# Reshaping a minibinder against a transcriptional regulator

Let's begin with a methionine. It sits near the end of our target, a transcriptional regulator, and offers a flexible, oily side chain to a 94-residue helical minibinder.

Here is the target: MSENRVTAAFEAAREKFDSFATVCGILDISNAYAYHVMKEGEMSLPCALKMEIILEGDITWRELCPRQAAKIDVVKERMTIAL

And here is our starting binder: VKELLKELKEAIQEIKEGSGISKKERVFLELVLELFDIFEEDADDGDDDDELVVKLFVEELYDVFQEAVKKNPKNRKPYSKIYKVLKKILEAVA

Nothing here is measured at the bench: structures and effects on binding alike are computed.

## 1. G46E

Introduced into this binder, G46E is predicted to be a neutral change for binding. Neither glycine nor glutamate at this loop position makes lasting contact with the target. Nearby, binder D49 slips away from target P46 at no apparent cost. We keep the starting design.

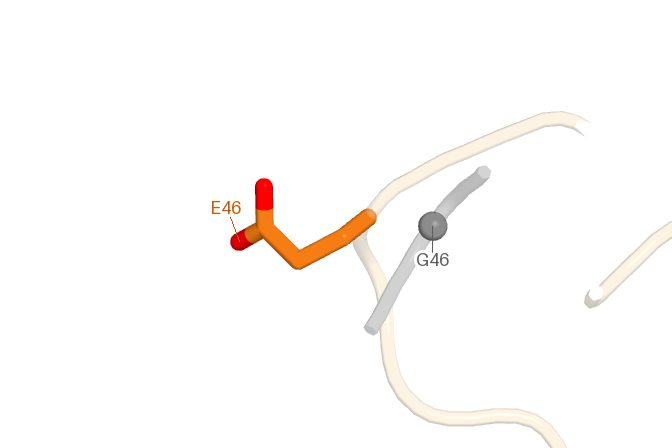
G46E is shown with the old side chain gray and the new orange; target residues, blue in other close-ups, are too distant to appear. Here and below, any dashes link polar atoms that lie close in one sampled model; the text goes by what most predictions agree on, which may be fewer bonds.

## 2. E34P/F39P/E67H

The E34P/F39P/E67H variant is predicted to engage the target far less strongly than the starting design. On helix 2, E34 lies against target V75 and F39 against target L45 and I72; on helix 3, E67 meets target L83. The variant cannot be placed reliably. Proline lacks the backbone hydrogen a helix needs, so helix 2 plausibly suffers, though no replacement is tested alone.

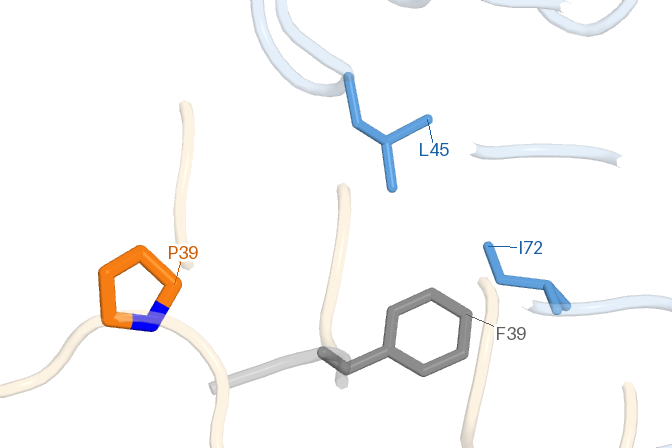
F39P is laid onto the earlier design's pose, beside target L45 and I72.

## 3. L31F/L35I/F39Y

The computed verdict on L31F/L35I/F39Y is greatly reduced binding. The original helix 2 residues together cover target L45, I72, V75, R78 and M79. With added bulk, shifted branching and a new hydroxyl, no trustworthy bound arrangement emerges. Perhaps this surface needs a matching shape as well as greasiness.

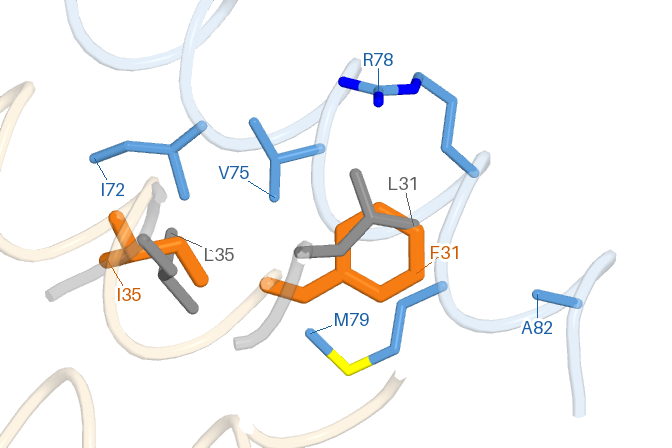
L31F and L35I appear with target I72, V75, R78, M79 and A82.

## 4. V32A/Y83F

Consider V32A/Y83F. Relative to the starting design, predicted affinity is raised. On helix 2, valine rests against target M79, whereas alanine only grazes it. Binder position 83, on helix 4, stays out of the interface. The contacts don't explain the gain, but we carry both replacements forward.

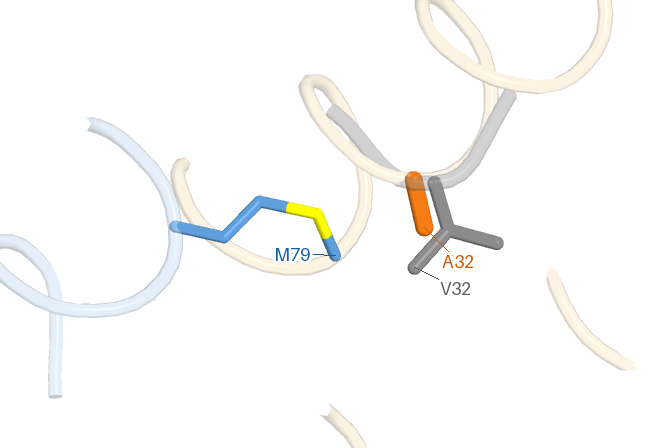
V32A appears beside target M79.

## 5. K24D/L56A/E60Q

In this binder, K24D/L56A/E60Q is expected to be neutral for binding. Position 24, on helix 2, skims target A82 either way. On helix 3, A56 keeps target L49 but loses L45 and W61, while Q60 trades salt bridges to target R62 and K76 for hydrogen bonds. Those losses may be cheap, or offset. We keep none of these replacements.

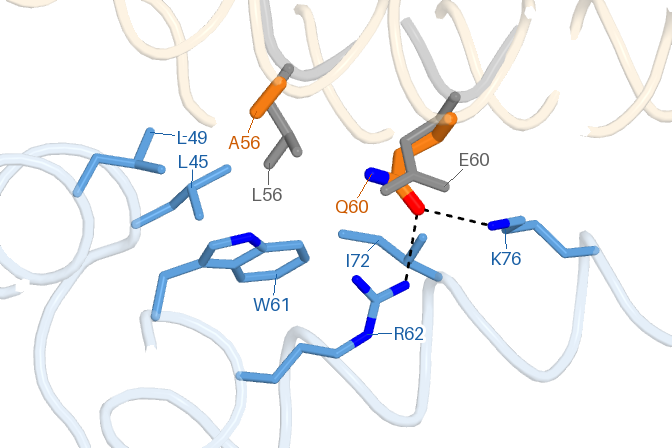
E60Q and L56A appear with target L45, L49, W61, R62, I72 and K76.

## 6. I38L/E41D

The I38L/E41D variant is modelled to bind about as strongly as the best design so far, which stays. On helix 2, L38 keeps target K71 and adds I72, while the shorter D41 loses the salt bridge to target K71. Extra packing may balance the lost charge pair.

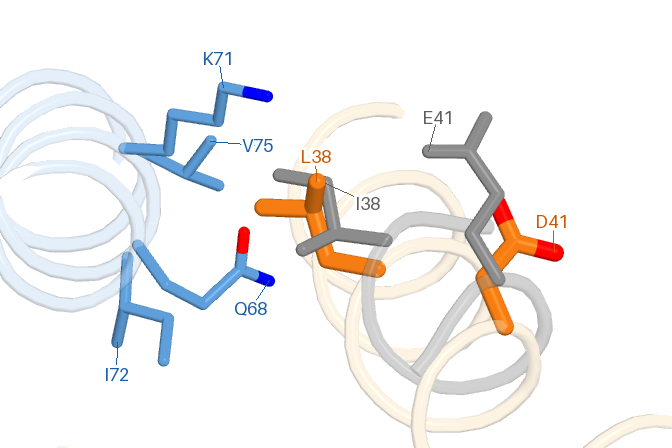
I38L and E41D appear with target Q68, K71, I72 and V75.

## 7. F28I/D42N

The verdict on F28I/D42N is reduced predicted binding. Both sit on helix 2. The F28 ring covers target M79 and L83; isoleucine touches A82 and L83, giving up the methionine. N42 still hydrogen-bonds to target Q68 but no longer nestles against it. Aromatic rings pair well with methionine, so losing this one could matter.

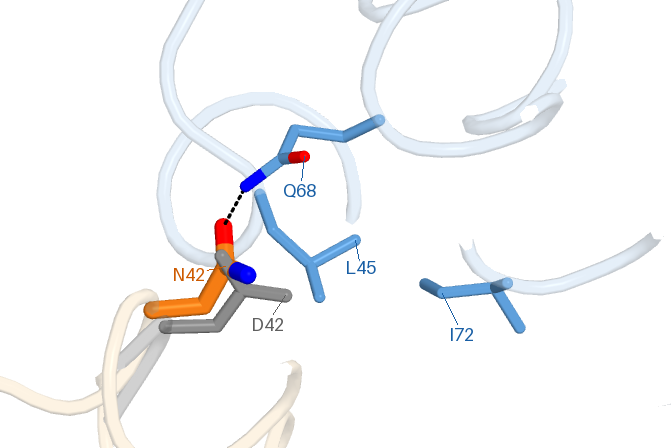
D42N appears with target L45, Q68 and I72.

## 8. L31Q

Consider L31Q. Computed affinity is neither raised nor lowered, so leucine stays. It touches target V75, R78 and M79, and glutamine retains the last two. This position apparently tolerates a polar side chain.

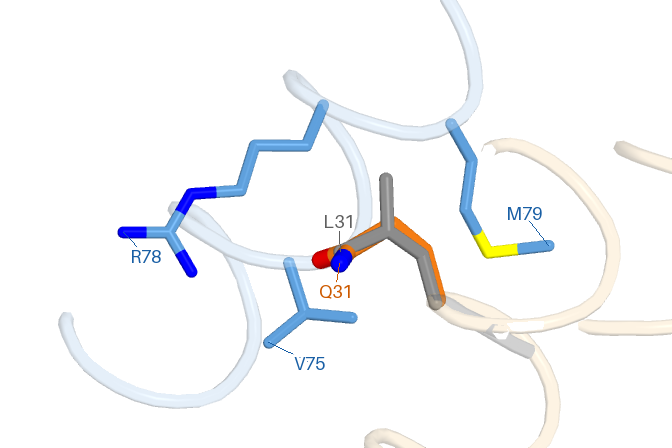
L31Q appears with target V75, R78 and M79.

## 9. K24L/D42N

Introduced together, K24L/D42N is a neutral change for predicted binding, and we leave it behind. Binder position 24 still only brushes target A82. N42 preserves aspartate's contacts with target L45 and Q68, hydrogen bond included. The charge seems dispensable, which casts suspicion on F28I in variant 7.

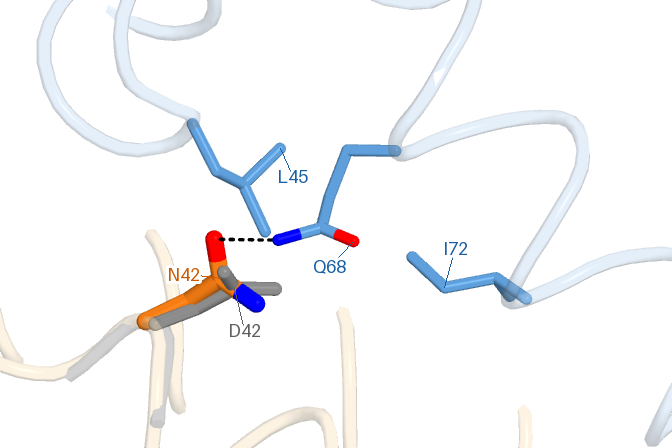
D42N is shown beside target L45, Q68 and I72.

## 10. E60A

The E60A variant is expected to bind about as strongly as the best design so far, and is not kept. Alanine still touches target K76 but cannot form glutamate's salt bridges to R62 and K76. Those bridges seem to earn little, perhaps because water competes for the charges.

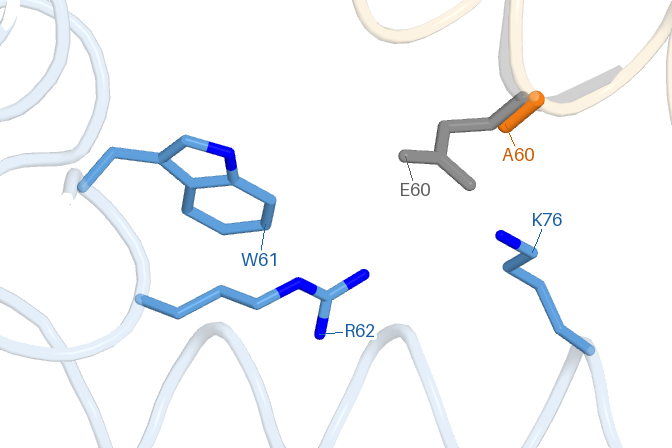
E60A appears with target W61, R62 and K76.

## 11. E67V

The modelled verdict on E67V is essentially unchanged binding, so glutamate stays. Both side chains lean on target L83, suggesting that a few carbons serve this contact regardless of charge.

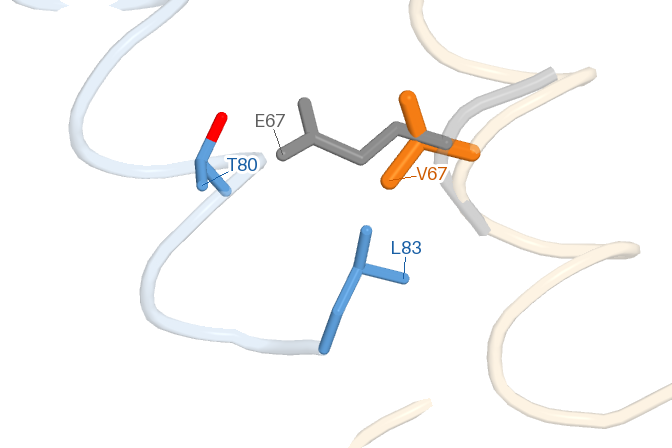
E67V appears with target T80 and L83.

## 12. E60T

Now consider E60T. Relative to the best design so far, predicted affinity rises. Like alanine, threonine touches target K76 without the salt bridges, so removing the charge cannot be the whole story. Meanwhile, binder L35 shifts from target I72 to M79. Threonine's small, branched shape may subtly reseat the helices. We carry E60T forward.

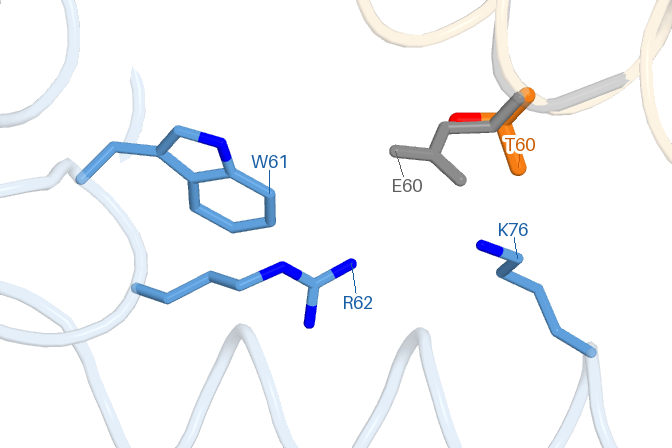
E60T appears with target W61, R62 and K76.

## 13. L31G/Y62D

Introduced into this binder, L31G/Y62D is a large setback for predicted binding. Glycine gives up leucine's contact with target R78 and scarcely reaches V75 and M79. Binder position 62, on helix 3, has no stable target contact before or after, but swapping a ring for a charge could disturb the binder's fold. This variant alone cannot separate the two.

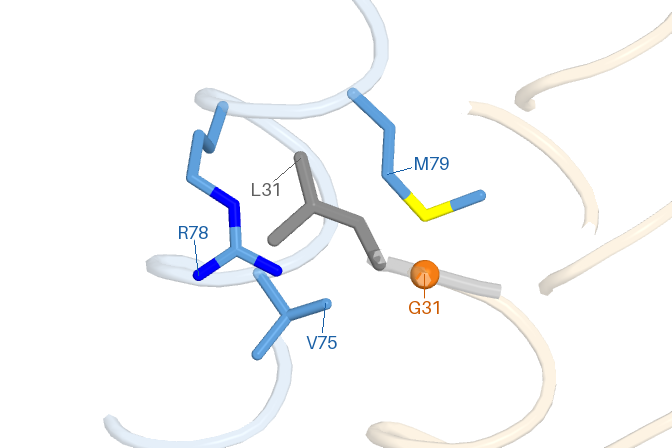
L31G appears with target V75, R78 and M79.

## 14. L31G/V64L/V85L

The L31G/V64L/V85L variant is predicted to engage the target more strongly than the best design so far. G31 again only skims target V75 and M79. On helix 3, L64 meets target M79 as valine does, perhaps filling the space better, while position 85 on helix 4 stays outside the interface. We keep all three without crediting any one. Since glycine is tolerated here, Y62D becomes the likelier culprit in variant 13.

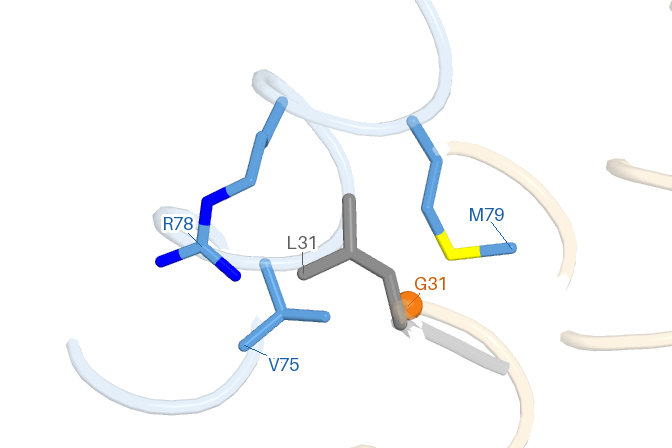
L31G is shown beside target V75, R78 and M79.

## 15. F39Y/L52M

The computed verdict on F39Y/L52M is reduced binding. Y39 still meets target L45 and I72, and M52, on helix 3, still meets target L49, K50 and I53. These unchanged partners offer no explanation. A hydroxyl among oily groups could be costly, as could methionine's flexibility.

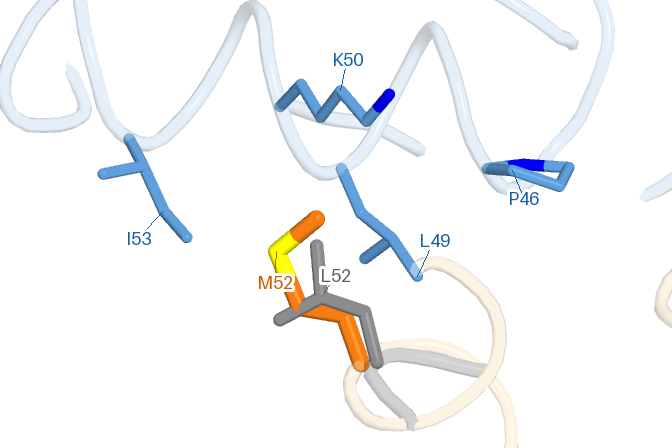
L52M appears with target P46, L49, K50 and I53.

## 16. L52F

Consider L52F. Predicted affinity is lowered. The ring touches target L49, K50 and I53, just as leucine does. Because this replacement comes alone, we can infer that the patch prefers leucine, probably for its compact, branched shape.

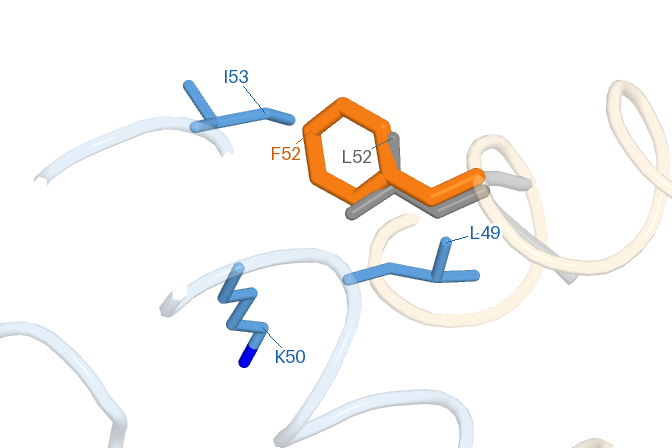
L52F appears with target L49, K50 and I53.

## What this target wants

The best design overall carries L31G/V32A/E60T/V64L/Y83F/V85L and is predicted to bind far better than the start.

Here is its sequence: VKELLKELKEAIQEIKEGSGISKKERVFLEGALELFDIFEEDADDGDDDDELVVKLFVETLYDLFQEAVKKNPKNRKPYSKIFKLLKKILEAVA

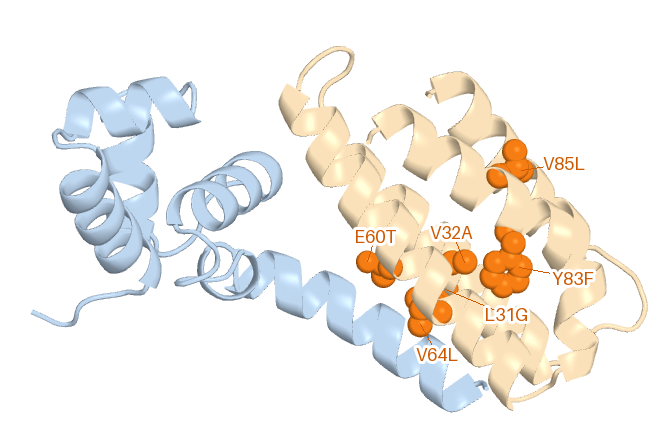
The final complex shows the target in pale blue and the binder in pale orange, with side chains that differ from the start as orange spheres.

So we return to our methionine. The predictions favor surrounding target M79 with hydrophobic side chains: an aromatic ring at binder position 28 and leucines at 35 and 64. In that setting, positions 31 and 32 can be very small. Further along, the favored design sets F39 against target L45 and I72, V53 and L56 around target L45, and L52 against target L49, K50 and I53.

Charge appears more negotiable. Facing target K76, binder position 60 does better with threonine than with salt-bridging glutamate, and position 42 hydrogen-bonds to target Q68 as either acid or amide. Binder E41 and D49 retain salt bridges to target K71 and K50, respectively.

The predictions disfavor phenylalanine at binder position 52. Less certainly, because these replacements come in combinations, they argue against prolines in helix 2, losing the ring at 28, tyrosine at 39, methionine at 52 and aspartate at 62.